User: How does this starting nanobody sit on its target, a bacterial ABM domain-containing protein?

Target: MIVRIVCMSFDEAHIDTFLRLFDSYKEQIRSFDGCLHLELLQQESTPSVFFTYSHWRDEAALENYRQSELFRKVWGETKKYFNRQPQAWSLKRHHCLP

Starting binder: QVQLVESGGGLVQPGGSLRLSCAASGSISRIEDMGWYRQAPGEQRESVASMASRGDPIYADSVKGRFTISRDNAKNTVALQMNSLKPEDTAVYYCHADVTLPDGWGTYWGQGTQVTVSS

Predicted structure:
């Protein structure tokens, strides 16, 4: 299982546009083969900064998503609103406590 | 750093053709997606065509059948053949790339090239 975190930063004028965009695609992303979990998180101190937090079955499942028409549409629309370079990490879970 | 260098913009009559070209340079491990966006005055930037490392190209509905995107992965270049140009195609065209770097990844934009379709 891969934990995937993506950090995205927007101008404040684009926050609502991004939220509507994510809302329109969120269920398609969550239902994609190999997607086990999906959250959209917003930074409390800097509300124009967002994170997606997701779980993928393996690297192949994540890569299939990232090469999919779904991803290319969602990311293609999202990336035109960034005000700085996005960041992303693929992480190995060492511990998960109740 | 990654740089995108664009060429091929200009003035053309309706029905004419142009070919845009873009080369990515720098420390690039892999180009994950490469393509073209455009922005007309007073409009939002829109995707025109893109090509991932695998799968078919994606085109905007307004350009299907008239525009053709191609990539040369050995040279990290993308081209856009624009045929049957219309006045509504007038815009600044931006090259765009999503790339894997040795120590991460990034998303990059070219400076833009003007395409003007006018009598």
């Amino acid at each position: 299982m891969i934990v995937r975190i993506v950090c995205m930063s927007f101008d404040e004028a684009h926050i609502d546009t991004f939220l509507r965009l994510f809302d329109s695609y969120k269920e398609q992303i969550r239902s994609f083969d190999g997607c086990l979990h999906l959250e959209l998180l917003q930074q409390e101190s800097t509300p124009s900064v967002f994170f997606t937090y997701s779980h993928w079955r393996d690297e192949a499942a994540l890569e299939n998503y990232r090469q999919s028409e779904l991803f290319r549409k969602v990311w293609g629309e999202t990336k035109k609103y960034f005000n700085r370079q996005p960041q992303a990490w693929s992480l190995k879970r060492h511990h998960c406590l109740p | 750093q990654v740089q995108l260098v664009e060429s091929g913009g200009g003035l053309v009559q309706p029905g004419g053709s142009l070919r845009l070209s873009c080369a990515a340079s720098g420390s690039i491990s892999r180009i994950e997606d490469m393509g073209w966006y455009r922005q007309a005055p007073g409009e939002q930037r829109e995707s025109v065509a893109s090509m991932a490392s695998r799968g078919d190209p994606i085109y905007a509905d307004s350009v299907k059948g008239r525009f053709t995107i191609s990539r040369d992965n050995a040279k990290n270049t993308v081209a856009l053949q624009m045929n049957s140009l219309k006045p509504e195609d007038t815009a600044v065209y931006y090259c765009h790339a999503d790339v894997t770097l040795p120590d991460g990844w990034g998303t990059y934009w070219g400076q833009g090239t003007q395409v003007t379709v006018s009598s």

Reply: All structures and outcomes here are computed predictions, and none is confirmed by experiment. Numbering runs sequentially along each chain and follows no antibody scheme.

The binder covers a mostly helical patch. Its Asp33 and Asp98 form salt bridges with target Lys79, to which binder His96 also hydrogen-bonds. In CDR1, Arg30 and Glu32 pair with target Glu63 and Arg66, respectively. CDR2 lies along target Asn64, Gln67, Glu69 and Arg72, while CDR3 reaches target Trp75 and the loop around Pro86. Framework residues Tyr37, Arg45 and Trp109 meet the target around Gly76, Lys79 and Lys80.

User: What happens when the binder takes the swaps Ser53→Asn and Thr107→Val?

Reply: Predicted affinity is higher, and this candidate becomes the current lead. In CDR3, Val107 keeps threonine's backbone hydrogen bond to target Gln85 and its contact with Pro86, but trades Phe82 for Trp75 and Lys79. A nonpolar side chain may suit those ring and chain carbons. In CDR2, Asn53 gives up serine's hydrogen bond to target Gln67, and binder Glu32 loses its salt bridge. Neither swap can be credited alone.

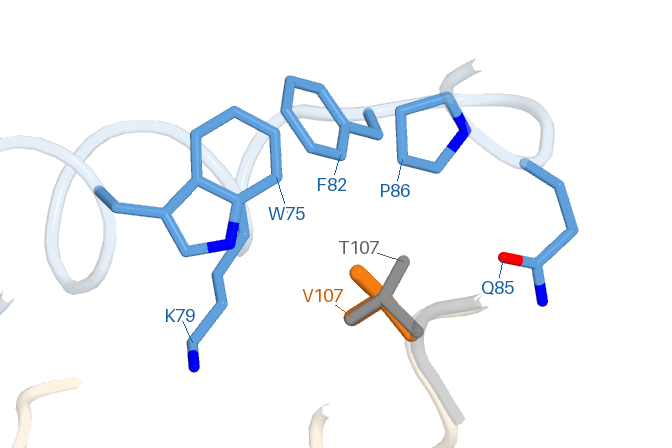
Thr107→Val near target Trp75, Lys79, Phe82, Gln85 and Pro86, with the old side chain gray, the new one orange and target residues blue. Throughout, dashed lines are the polar contacts of just the one model drawn; the text follows the consensus of the predictions, so the two can differ.

User: What about Ile58→Asp with Gly106→Gln?

Reply: The pair is predicted to bind far worse. Ile58 in CDR2 rests against target Glu69 and Arg72, whereas aspartate only grazes Arg72. Lost packing and an acid near Glu69 may outweigh the closer contact that Gln106, in CDR3, makes with target Gln85.

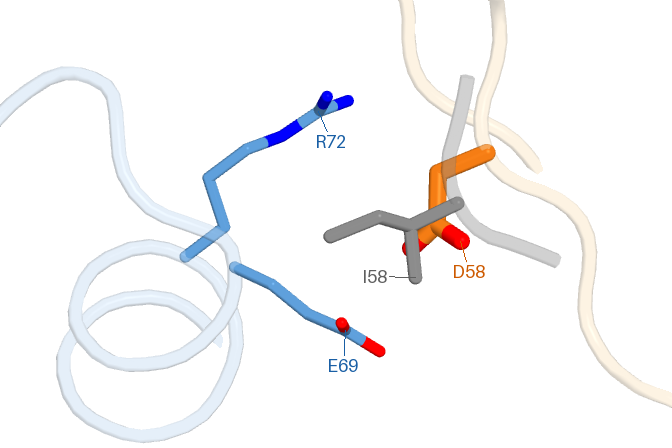
Ile58→Asp beside target Glu69 and Arg72.

User: And Asp56→Thr?

Reply: Predicted binding is essentially unchanged, so the lead keeps Asp56. Both residues at this CDR2 position hydrogen-bond to target Arg72 through their backbone, which may explain why the side chain matters little.

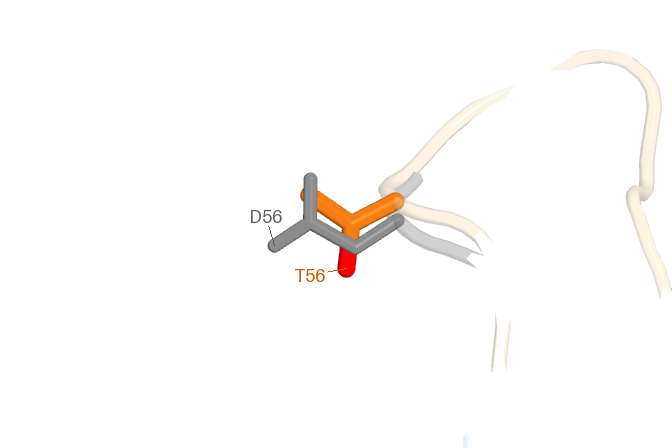
Asp56→Thr, with no target residue near enough to draw.

User: How do Arg30→Phe and Asp98→Gly fare?

Reply: They bring a large predicted loss, and the binder cannot be placed reliably. In the lead, Arg30 only brushes target Glu63, while Asp98 in CDR3 hydrogen-bonds to target Trp75 and pairs with Lys79. Removing the acid seems the likelier cause.

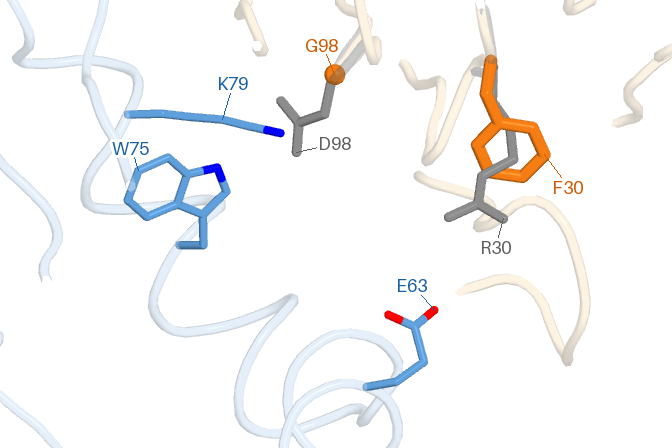
Arg30→Phe and Asp98→Gly laid onto the lead's pose, with target Glu63, Trp75 and Lys79.

User: What does Asp98→Glu do?

Reply: It is predicted to impair binding. Glutamate keeps the bonds to target Trp75 and Lys79 and adds a salt bridge to Arg66, so its own contacts don't explain the loss. Binder Tyr37 stops packing against target Gly76, hinting that the longer side chain shifts the fit.

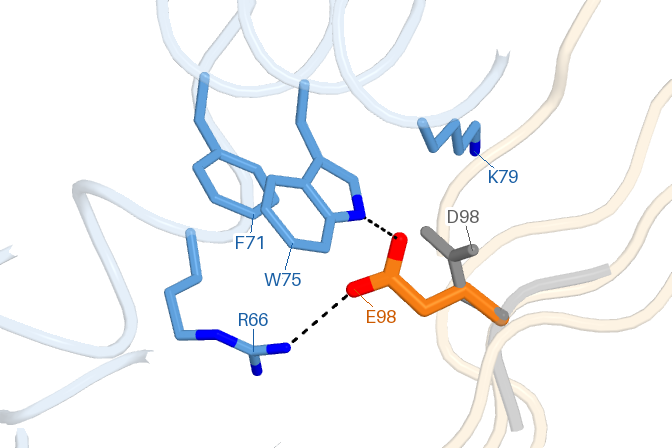
Asp98→Glu among target Arg66, Phe71, Trp75 and Lys79.

User: How about Asp33→Asn with Asp98→Leu?

Reply: Predicted affinity is far lower, with no dependable pose. In the lead, Asp33 in CDR1 bridges to target Arg72 and Lys79. The swaps neutralize both acids around Lys79, probably leaving its charge poorly compensated.

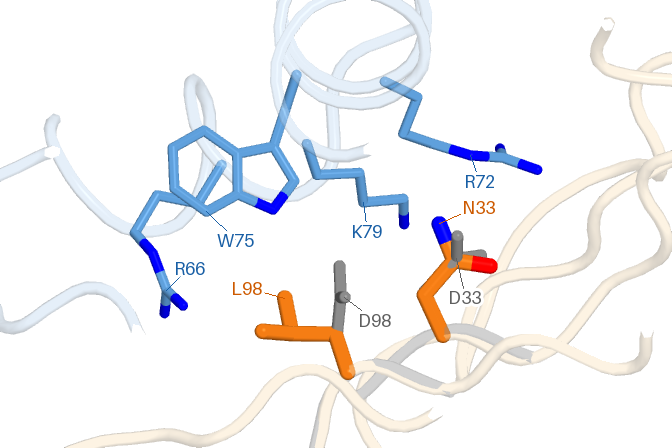
Asp33→Asn and Asp98→Leu overlaid on the lead's pose, with target Arg66, Arg72, Trp75 and Lys79.

User: And Ile58→Leu?

Reply: This candidate comes out ahead in the prediction and becomes the current lead. Leucine lies against target Glu69 and Arg72, just as isoleucine does. Its different branching may fit their carbon chains better, though the contacts show no clear reason.

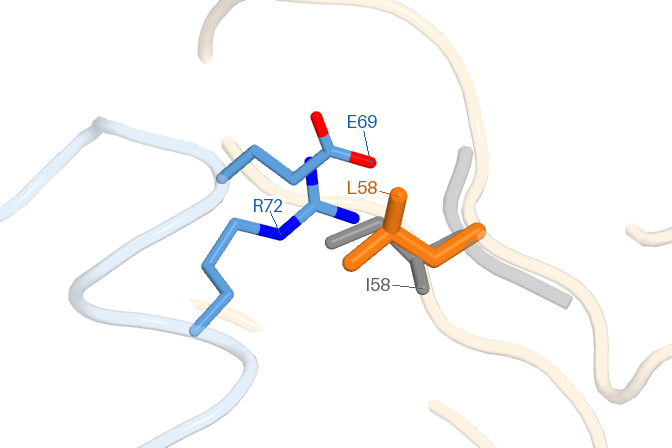
Ile58→Leu beside target Glu69 and Arg72.

User: What comes of Glu32→Tyr?

Reply: It is predicted to bind worse. Tyrosine replaces a like-charge pairing with target Glu63 by a hydrogen bond, and leans on Glu63, Arg66 and Gln67. However, binder Asp33 loses its bridge to target Arg72, and binder Arg54 loses hydrogen bonds to target Glu63 and Gln67. The ring may cost its neighbours more than it adds.

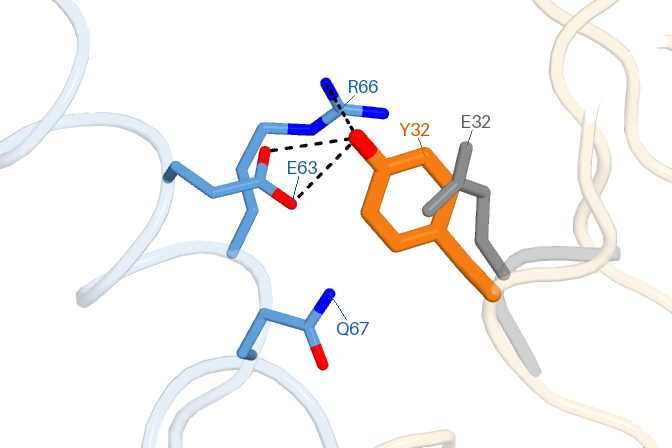
Glu32→Tyr with target Glu63, Arg66 and Gln67.

User: What about Arg54→Glu and Asp98→Ile?

Reply: The predicted loss is large, and the binder's placement is uncertain. Arg54 in CDR2 hydrogen-bonds to target Asn64, Gln67 and the Glu63 backbone in the lead. An acid there could be repelled by Glu63, while isoleucine cannot replace Asp98's polar bonds.

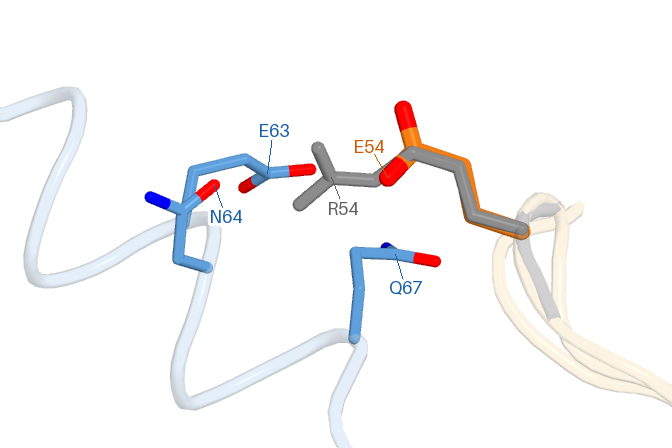
Arg54→Glu laid onto the lead's pose, near target Glu63, Asn64 and Gln67.

User: And Arg30→Val with Asp98→Glu?

Reply: This pair falls far behind in the prediction. Arg30 forms a salt bridge with target Glu63 in the current lead, whereas valine finds no lasting partner. Glu98 still bonds to target Trp75 and Lys79. It costs less alone, on the earlier lead, so losing the arginine may add to the damage.

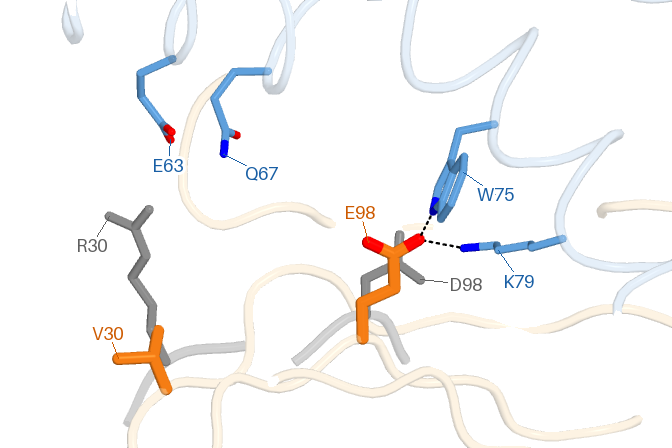
Arg30→Val and Asp98→Glu with target Glu63, Gln67, Trp75 and Lys79.

User: How do Arg54→His and Leu58→Gln compare with the lead?

Reply: They are predicted to impair binding severely. The shorter His54 makes none of arginine's hydrogen bonds and only skims target Gln67 and Arg72. Polar Gln58 stays against target Arg72 but leaves Glu69. Both swaps plausibly loosen CDR2.

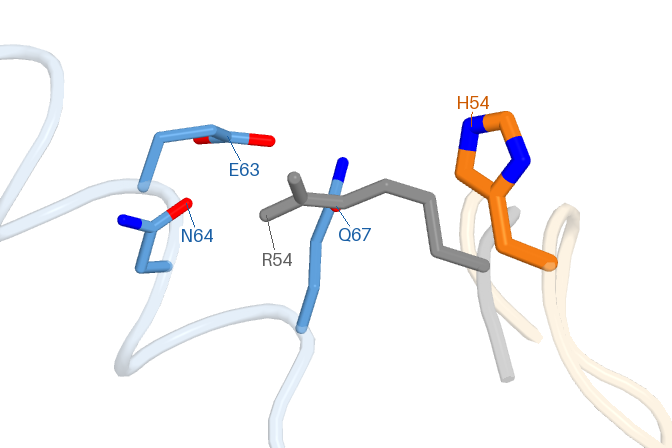
Arg54→His near target Glu63, Asn64 and Gln67.

User: What happens with Ala52→Phe and His96→Arg?

Reply: Predicted affinity drops sharply, and no trustworthy pose emerges. Ala52 in CDR2 sits against target Arg72, where a ring may not fit. His96 in CDR3 hydrogen-bonds to target Lys79, so arginine there could bring two positive charges together.

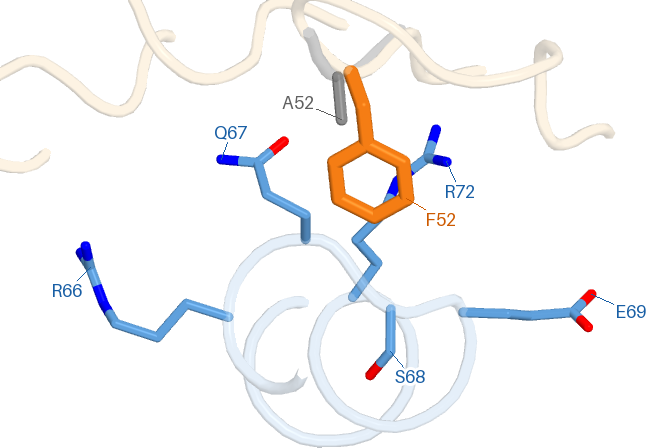
Ala52→Phe overlaid on the lead's pose, with target Arg66, Gln67, Ser68, Glu69 and Arg72.

User: And Asp33→Pro with Asp98→Leu?

Reply: This candidate is predicted to bind far worse, with no settled placement. Neither new residue can form the aspartates' salt bridges to target Lys79 or Arg72, and proline may also strain the CDR1 backbone.

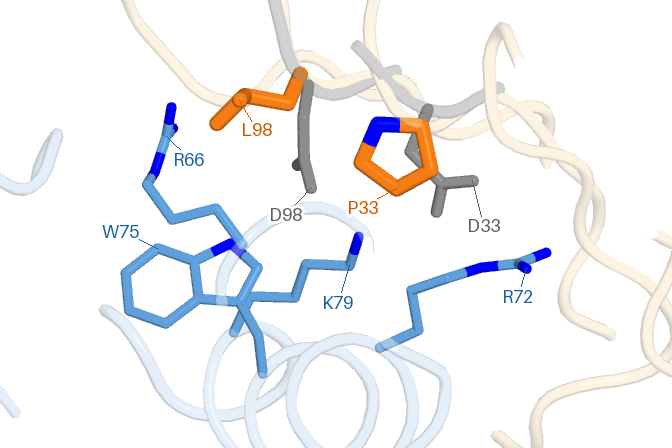
Asp33→Pro and Asp98→Leu laid onto the lead's pose, with target Arg66, Arg72, Trp75 and Lys79.

User: What about Arg54→Tyr and Asp98→Gly?

Reply: The result is a large predicted loss, with a pose too uncertain to read. Glycine has no side chain to offer target Trp75 and Lys79, and tyrosine probably cannot reproduce arginine's hydrogen bonds around target Asn64.

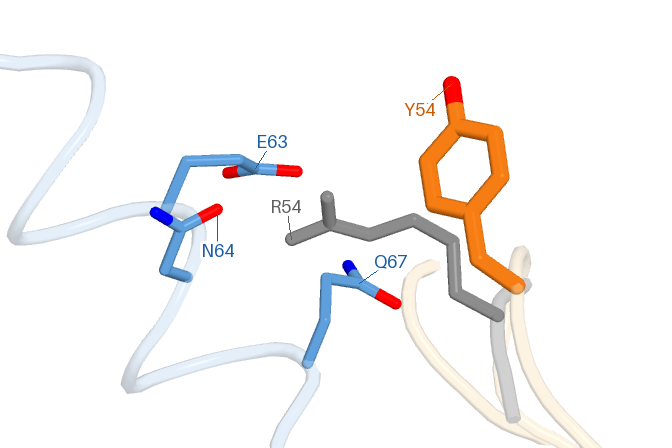
Arg54→Tyr near target Glu63, Asn64 and Gln67.

User: How do Gly106→Asp and Val107→Leu fare?

Reply: They come out behind in the prediction. Asp106 gains contact with target Gln85, while Leu107 reaches target Phe82 but leaves Trp75. Binder Asp33 and Ser50 each lose a bond to target Arg72, and binder Trp109 comes off target Lys79. The added bulk in CDR3 may displace the wider interface.

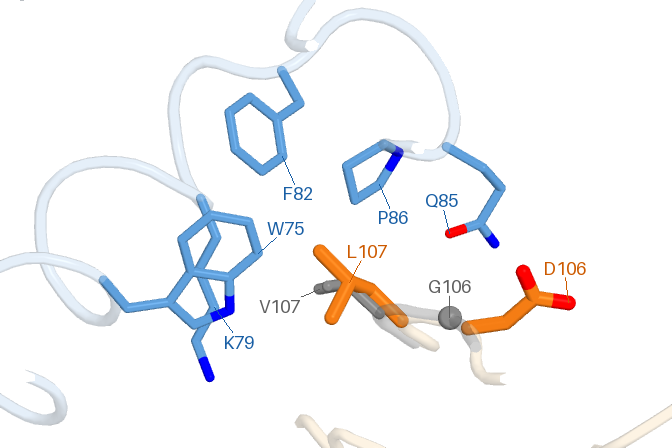
Gly106→Asp and Val107→Leu with target Trp75, Lys79, Phe82, Gln85 and Pro86.

User: And Asp98→Arg with Gly106→Arg?

Reply: Predicted affinity is much lower, and no reliable pose is found. Reversing Asp98's charge likely turns attraction to target Lys79 into repulsion. Gly106 only grazes target Gln85 in the lead, and its swap's share is unknown.

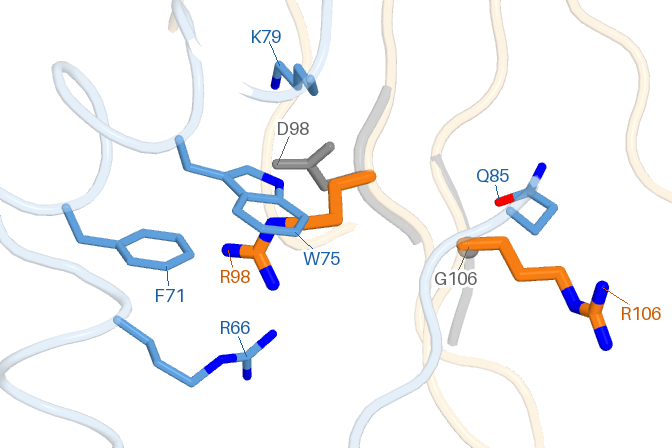
Asp98→Arg and Gly106→Arg overlaid on the lead's pose, with target Arg66, Trp75, Lys79 and Gln85.

User: What do Asp33→Glu and Ala52→Tyr do?

Reply: Together they are predicted to weaken binding greatly. Glu33 keeps the salt bridge to target Lys79 but loses the one to Arg72. Tyr52 touches Arg72 as alanine does, yet binder Ser50 loses its hydrogen bonds to that residue, and binder Leu58 leaves target Glu69. This suggests crowding around Arg72.

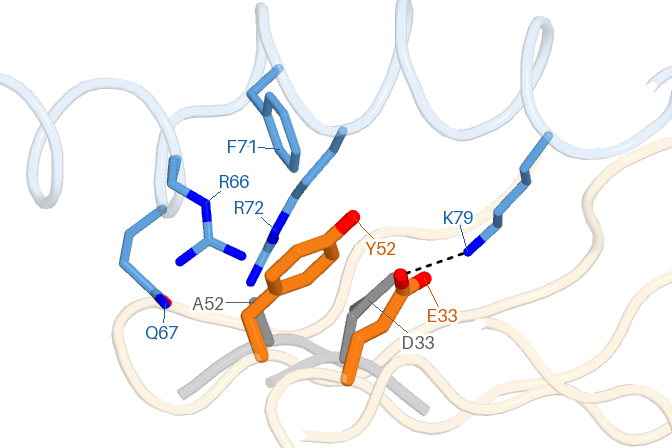
Asp33→Glu and Ala52→Tyr among target Arg66, Gln67, Phe71, Arg72 and Lys79.

User: How about Ala52→Gly with Trp105→Phe?

Reply: This is a predicted gain, and the candidate becomes the current lead. In CDR3, Phe105 keeps tryptophan's contacts with target Trp75 and Pro86 using a smaller ring. Gly52 touches target Arg72 more lightly than alanine, and binder Arg54 loses its hydrogen bonds to target Glu63 and Gln67. Less bulk may ease the fit, but the contacts neither explain the gain nor assign it to one swap.

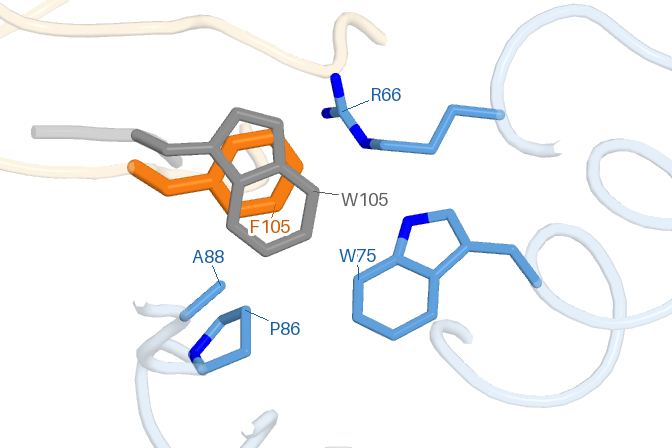
Trp105→Phe with target Arg66, Trp75, Pro86 and Ala88.

User: And Asp98→Asn with Tyr108→Trp?

Reply: Predicted affinity is lower, so the lead stands. Asn98 has only a hydrogen bond to target Lys79 in place of the salt bridge, and loses the bond to Trp75. Trp108 in CDR3 lies against target Gln85 more fully than tyrosine, apparently without making up the difference.

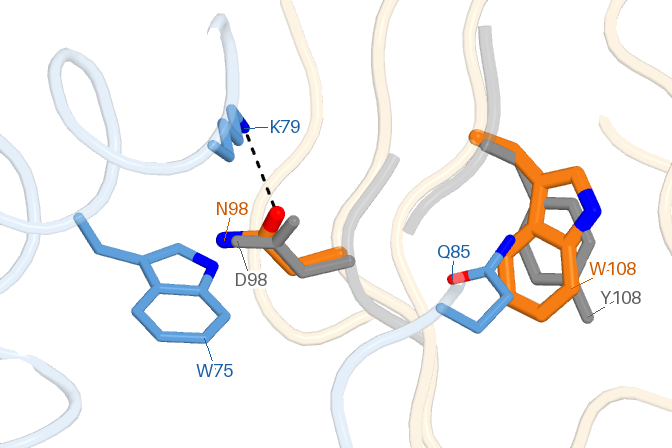
Asp98→Asn and Tyr108→Trp with target Trp75, Lys79 and Gln85.

User: Which design is best overall?

Reply: The one carrying Ala52→Gly, Ser53→Asn, Ile58→Leu, Trp105→Phe and Thr107→Val. It is predicted to bind far better than the start, with a confidently modelled interface.

Final binder: QVQLVESGGGLVQPGGSLRLSCAASGSISRIEDMGWYRQAPGEQRESVASMGNRGDPLYADSVKGRFTISRDNAKNTVALQMNSLKPEDTAVYYCHADVTLPDGFGVYWGQGTQVTVSS

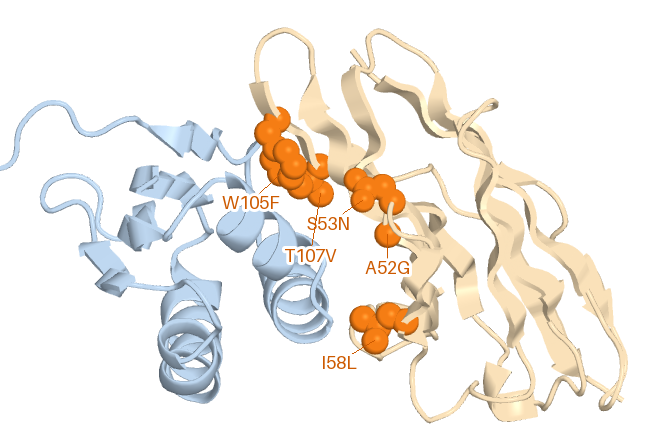
The whole final complex, with the target pale blue, the binder pale orange and the side chains that differ from the start as orange spheres.

User: What does this target want from a binder?

Reply: The predictions favor short acids facing its basic residues: binder Asp98 for target Lys79 and Trp75, supported by binder His96, and binder Asp33 for target Arg72. Every candidate replacing Asp98 falls behind, although only glutamate is tested alone. They also favor keeping binder Arg30 and Arg54 near target Glu63 and Asn64, on evidence from paired swaps.

Around these polar contacts, they favor moderately sized nonpolar side chains: binder Leu58 against target Glu69, Arg72 and Lys73, and binder Phe105 and Val107 against target Trp75 and Pro86. Binder position 52 appears best kept small. Framework Tyr37, Arg45 and Trp109 also touch the target, but are never varied.

The predictions argue against removing or lengthening the acids at binder positions 33 and 98, adding positive charge near target Lys79, making binder position 58 polar, or placing large rings at binder positions 32 and 52. Even a swap that adds contacts can lower predicted affinity, as when its neighbours lose theirs.